# Designing a minibinder against DNA gyrase subunit A

The target was DNA gyrase subunit A from an unclassified Armatimonadota bacterium, possibly just one domain of it.

Target sequence: MAEAALIVTKNGYGKIVGTDDYPTRGRGGKGVRTFKVLDGDDAVAAAAHVQTGMGQRVLIVTAGGMALMTEVDNIATRSRTAGGVKLMEVDEGDEVAALVV

Starting binder: DQLEQIIRVARRELRILRRKQRDSGVDLTKPIKNFEFMLEVALSSKDIDEFLENYESLFPRDKNGKIDFTKPQNKKPKQ

Modelled complex:
Amino acid sequence: MAEAALIVTKNGYGKIVGTDDYPTRGRGGKGVRTFKVLDGDDAVAAAAHVQTGMGQRVLIVTAGGMALMTEVDNIATRSRTAGGVKLMEVDEGDEVAALVV
Amino acid sequence: DQLEQIIRVARRELRILRRKQRDSGVDLTKPIKNFEFMLEVALSSKDIDEFLENYESLFPRDKNGKIDFTKPQNKKPKQ
Repeated sequence: MAEAALIVTKNGYGKIVGTDDYPTRGRGGKGVRTFKVLDGDDAVAAAAHVQTGMGQRVLIVTAGGMALMTEVDNIATRSRTAGGVKLMEVDEGDEVAALVV
Repeated sequence: DQLEQIIRVARRELRILRRKQRDSGVDLTKPIKNFEFMLEVALSSKDIDEFLENYESLFPRDKNGKIDFTKPQNKKPKQ
């Protein structure tokens, strides 16, 4: 089991990043600068500390009231600079608003 | 616990949406009803697993049990 950060964008892209891959004073959370996609029309919407290898489940919630439960271990672990993978279909005009860990 | 967090998130989002609808006049009935449903299921569930069972019917899965993002996710459970 290991601690990591889950980062999810407004458009439903996300990844797992190991805690060793970001500065200690960055501490995860809002404004993590590990998403290349965040330079364009997308932006980080939510971040959370998660544990890999434990079957932890997280719920991704949109502002439009849609939700998706997924397992942390099914989310791709990627380097700090890699783009995210699509975790959730987000309708036009909607956006990710929260993570429930 | 996750169920309590789901309830908190749904209540927070409802406050935001209701305020925005009142202040702007934009019709936000659909997202409001979606969160009202989420909250209703969460409040009537004893734990996260019961919540997911009633709510998860909206999350289609492929033959391997993985979520299929090419399919619609928005149908409400029938019962």

Nothing was measured here, and every structure and outcome is a computer prediction.

## 1. Q2M and E13M

In the binder's first helix, Q2 hydrogen-bonded to the backbone of target R57 and lay against V100 and V101, while E13 grazed target A63 and A97. Together, the substitutions enhanced predicted engagement, and both were kept.

M2 lost the hydrogen bond but added target V58 and M69, and M13 settled against both alanines. Flexible, greasy side chains probably suited these nonpolar patches, though either could deserve the credit.

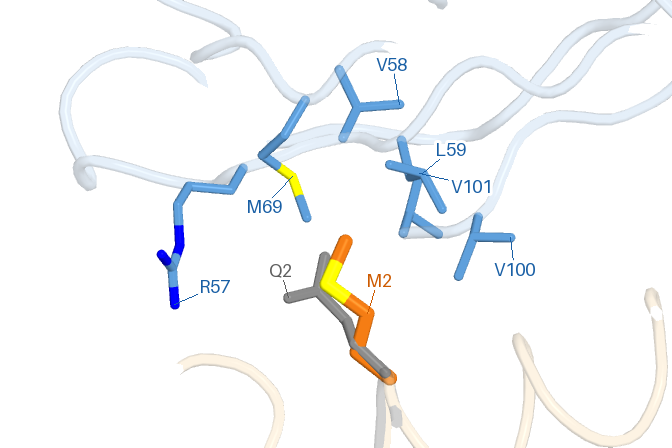
Q2M near target V58, M69 and V100, with the old side chain gray, the new one orange and target residues blue. In every panel, a dashed line is a polar contact in that particular model; the text counts only contacts that most of the models share.

## 2. Q5Y and F69M

Binder Q5 brushed target V100, and binder loop residue F69 rested on target M66. Against the best design so far, predicted binding was about level, so neither was adopted.

Y5 packed against target V100, and binder M69 touched target G65 and M66, but the extra contact apparently bought little.

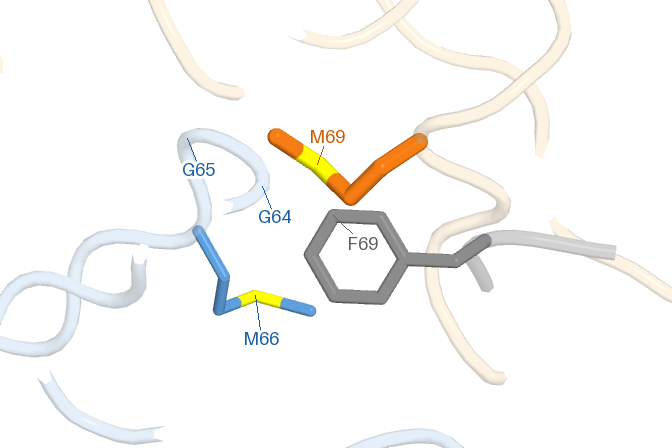
F69M near target G65 and M66, with the old binder overlaid on the new pose.

## 3. S45A and K78L

Neither of these binder loop residues made lasting contact with the target. The modelled interface became stronger, and this mutant became the best design so far.

The new side chains also stayed off the target, but the pose shifted and binder Y55 gained contact with target A67. Any benefit was presumably indirect.

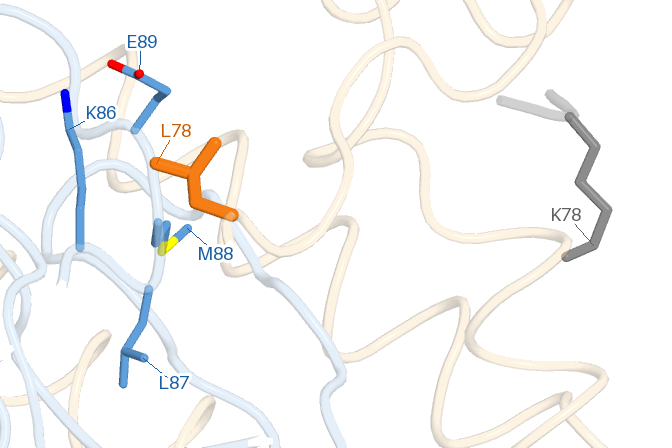
K78L near target K86 to E89, with the old binder overlaid on the new pose.

## 4. I48P and D49G

In the binder's third helix, I48 sat against target M69 and D49 formed a salt bridge with target R57. The predicted hold was essentially unchanged, and the pair was not kept.

P48 and G49 only skimmed those partners. Both original contacts therefore looked dispensable, at least when replaced together.

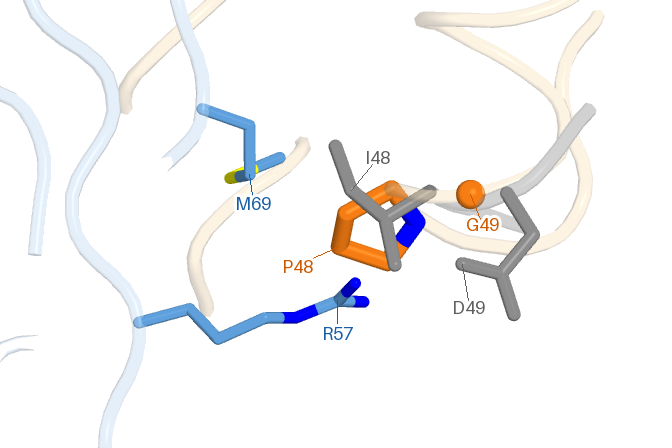
I48P and D49G beside target R57 and M69.

## 5. L52V and R61G

Binder L52, in the third helix, leaned on target M69, while binder R61 had no steady partner on the target. This mutant was probably a weaker binder and was dropped.

V52 still reached target M69, but the pose moved. Valine's shorter, branched shape may have fitted less well, or glycine may have loosened the loop.

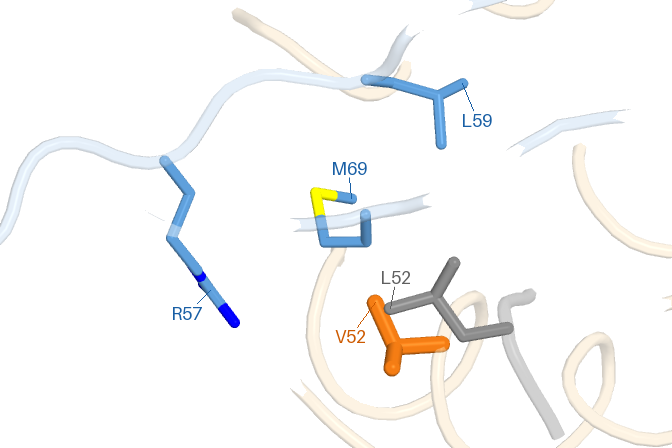
L52V beside target R57, L59 and M69.

## 6. F51I and S57T

Binder F51, in the third helix, only grazed target L59, and binder loop residue S57 had no stable target contact. Predicted engagement was severely impaired.

Neither replacement engaged the target, the pose shifted, and binder Y55 lost its hydrogen bond to the backbone of target G65. Perhaps the F51 ring had supported the binder's own shape.

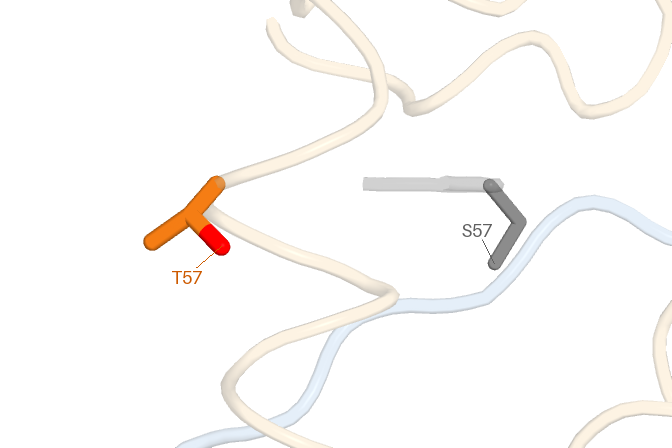
S57T, with the old binder overlaid on the new pose and no target residue close enough to draw.

## 7. M2L and L78K

Binder M2 spanned target R57, V58, M69 and V100, whereas L78, here reverted to lysine, made no steady contact. Predicted binding fell below the best design so far.

L2 touched only target V100 and V101, and binder Y55 left target A67. Methionine's reach plausibly mattered, but so might the reversion.

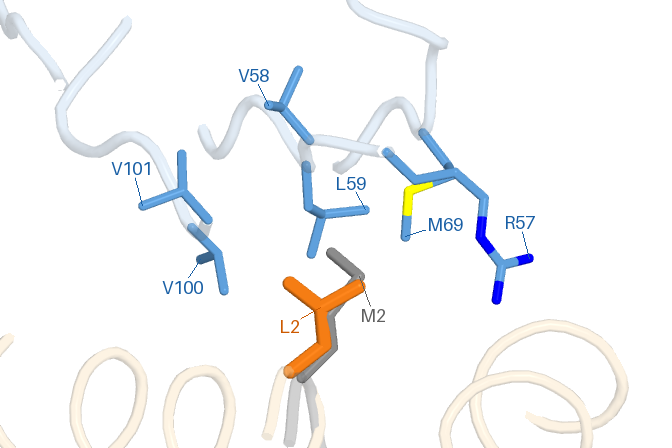
M2L among target R57, V58, M69, V100 and V101.

## 8. L52K and K75Y

Binder L52 packed against target M69, and loop residue K75 had no regular target partner. The computed interface weakened.

K52 kept that contact and Y75 made none, while binder M2 lost target M69. A charge may have been unwelcome beside this hydrophobic patch.

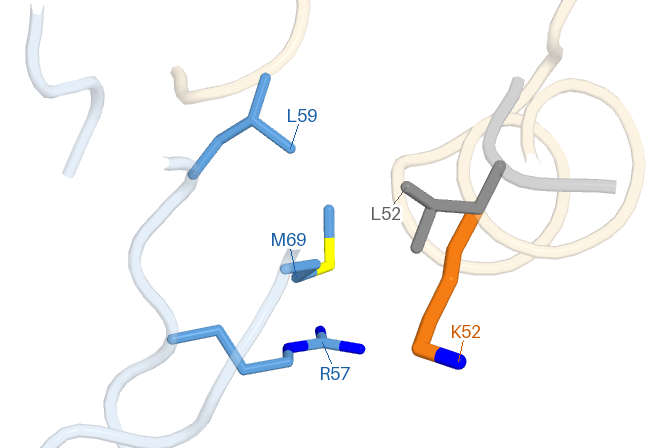
L52K beside target R57, L59 and M69.

## 9. L17Y and N34L

Binder L17, in the first helix, brushed target A63, and N34, in the second, hydrogen-bonded to the backbone of target G64. The predicted hold loosened.

Y17 gained a hydrogen bond to the target A63 backbone, but L34, whose side chain cannot form one, hardly met G64. This may have been a poor trade.

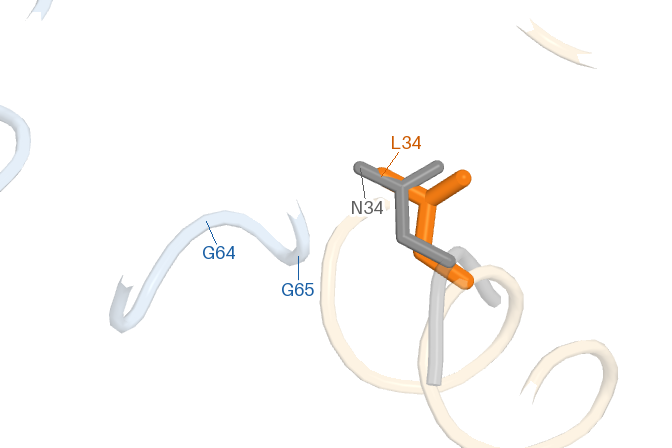
N34L beside target G64 and G65.

## 10. F51T and S57Y

Binder F51 had only marginal contact with target L59, and binder S57 had no steady partner. The mutant was probably a far weaker binder.

Both replacements stayed off the target, the pose moved, and binder I48 lost target M69. This again suggested a structural role for F51, although position 57 had changed both times.

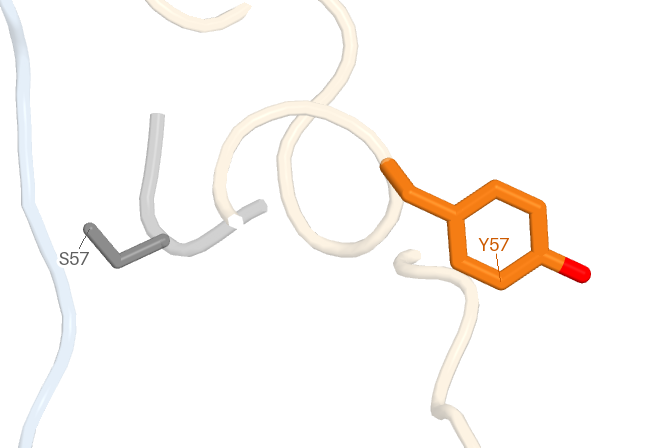
S57Y, with the old binder overlaid on the new pose and no target residue within drawing range.

## 11. V9E and F51I

Binder V9, in the first helix, rested on target V100, and F51 skimmed target L59. Predicted engagement dropped sharply.

The binder could not be placed reliably, so no new contacts could be read. Glutamate would likely be costly against a nonpolar surface, and F51I was already suspect.

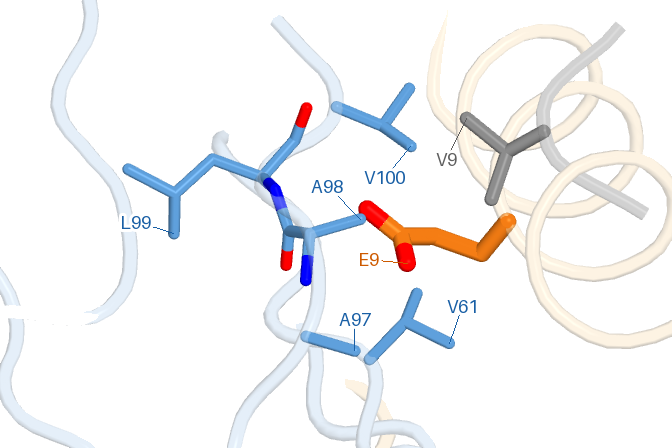
V9E near target A98 and V100, with the mutant overlaid on the earlier pose.

## 12. N34G and L58V

Binder N34 hydrogen-bonded to target G64, while binder loop residue L58 had no lasting target contact. Predicted binding was poorer than for the best design so far.

Neither new residue held the target, and the pose shifted. Glycine removed the bonding side chain and may also have destabilized the helix.

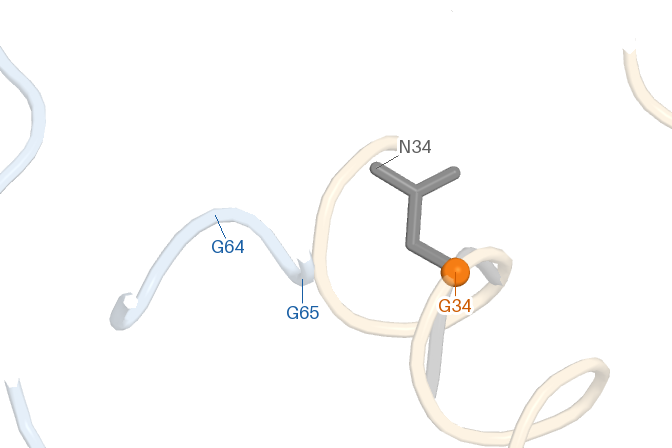
N34G beside target G64 and G65.

## 13. D49V and Y55H

Binder D49 paired with target R57, and loop residue Y55 hydrogen-bonded to the target G65 backbone while lying against A67. The modelled interface became much weaker.

All those contacts vanished and the pose moved. Since mutant 4 had tolerated losing the salt bridge, the likelier cause was histidine's shorter reach, though valine could have contributed.

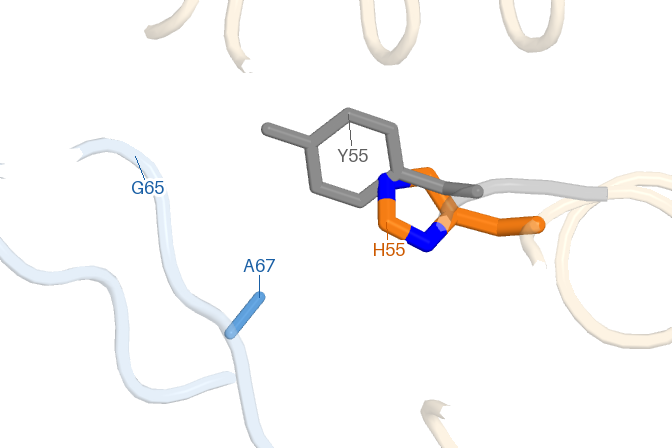
Y55H beside target G65 and A67.

## 14. I48Y and D49A

Binder I48 touched target M69, and D49 was salt-bridged to target R57. The predicted hold loosened drastically.

No trustworthy pose emerged. Given that proline and glycine had been tolerated here, crowding by tyrosine seemed more likely than the missing charge.

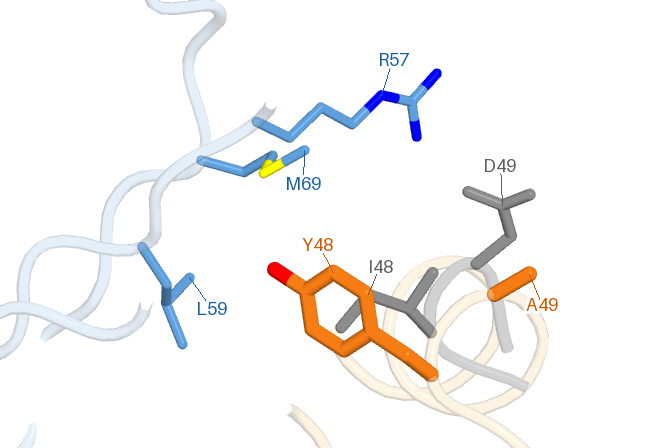
I48Y and D49A near target R57, L59 and M69.

## 15. I6V and F35L

Binder I6, in the first helix, contacted target L59 and V100, while F35, in the second, covered target V61, A63 and G65. The mutant was expected to bind more weakly.

V6 retained only V100, and L35 only G65. Binder M13 and M38 picked up target V61, but apparently could not make up for the two smaller side chains.

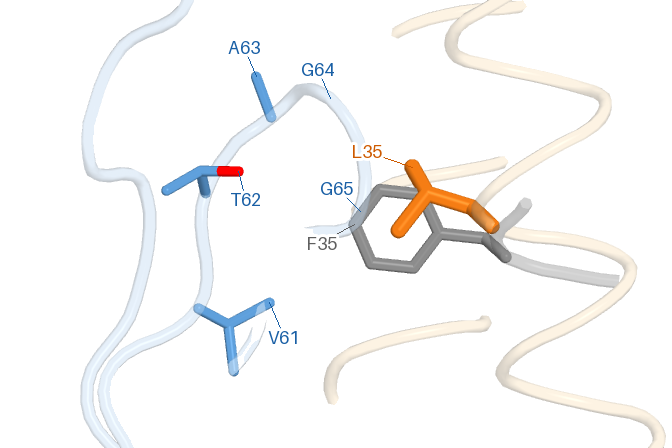
F35L beside target V61 to G65.

## 16. N34H and P77S

Binder N34 bonded to the target G64 backbone, and loop residue P77 made no consistent target contact. Predicted engagement was impaired.

H34 preserved the hydrogen bond, yet binder Y55 lost target A67. The bond alone thus seemed insufficient, with histidine's shape or the lost proline possibly responsible.

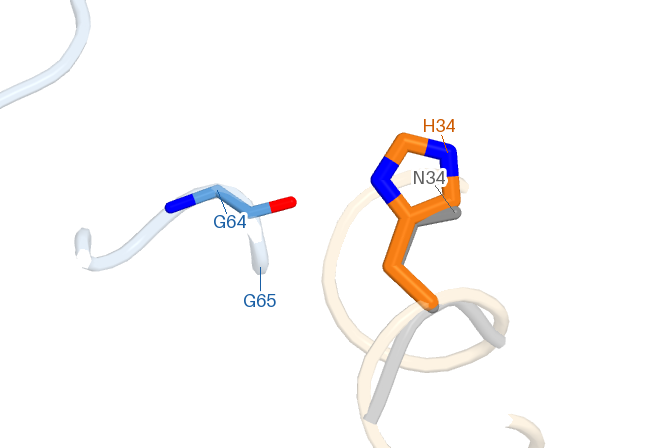
N34H beside target G64 and G65.

## 17. L58I and R61Y

Neither binder loop residue steadily touched the target. Predicted binding roughly matched the best design so far, which was retained.

The pose shifted and binder Y61 met target L68, another added contact with no evident payoff.

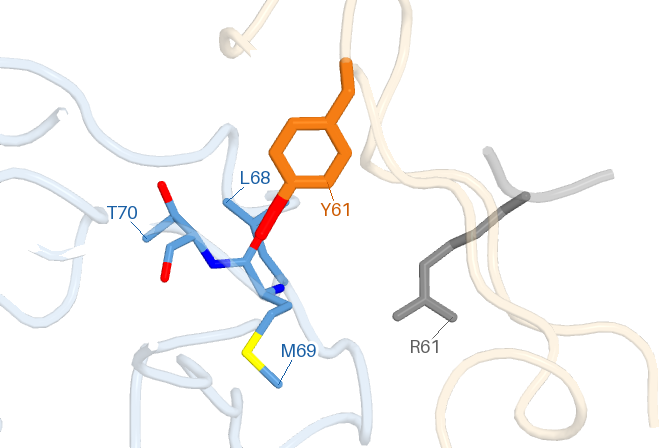
R61Y near target L68, M69 and T70, with the old binder overlaid on the new pose.

## The final design

The overall best was mutant 3, carrying Q2M, E13M, S45A and K78L. It had a confidently modelled interface and was predicted to bind far better than the starting design.

Final binder: DMLEQIIRVARRMLRILRRKQRDSGVDLTKPIKNFEFMLEVALSAKDIDEFLENYESLFPRDKNGKIDFTKPQNKKPLQ

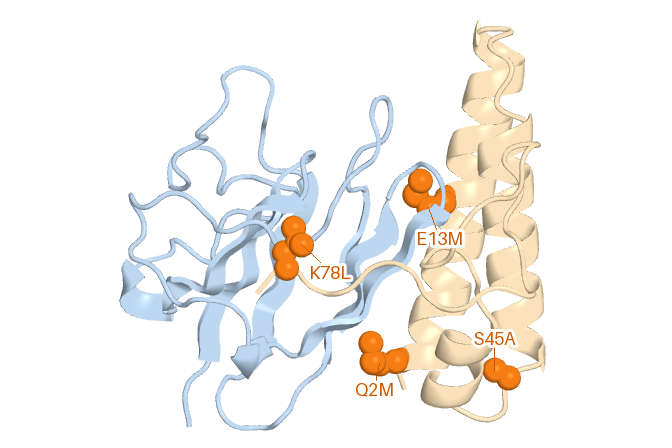
The final complex, with the target pale blue, the binder pale orange and the changed side chains as orange spheres.

## What this target wants

Because substitutions came in pairs, individual preferences remained inferences. The predictions favored hydrophobic coverage of the target's strands: binder M2 across V58, M69 and V100, I6 on L59 and V100, V9 on V100, M13 on A63 and A97, and L52 on M69.

Around the target's A63 to G65 turn, they favored aromatic bulk at binder position 35 and hydrogen bonds to the backbone from N34 and Y55, with P31 and M38 packed alongside. F51 looked worth keeping despite its slight contact, as did A45 and L78, whereas the D49 salt bridge appeared optional.

The predictions argued against charges at binder positions 9 and 52, smaller side chains at 6 and 35, a large ring at 48, and replacing N34, F51 or Y55.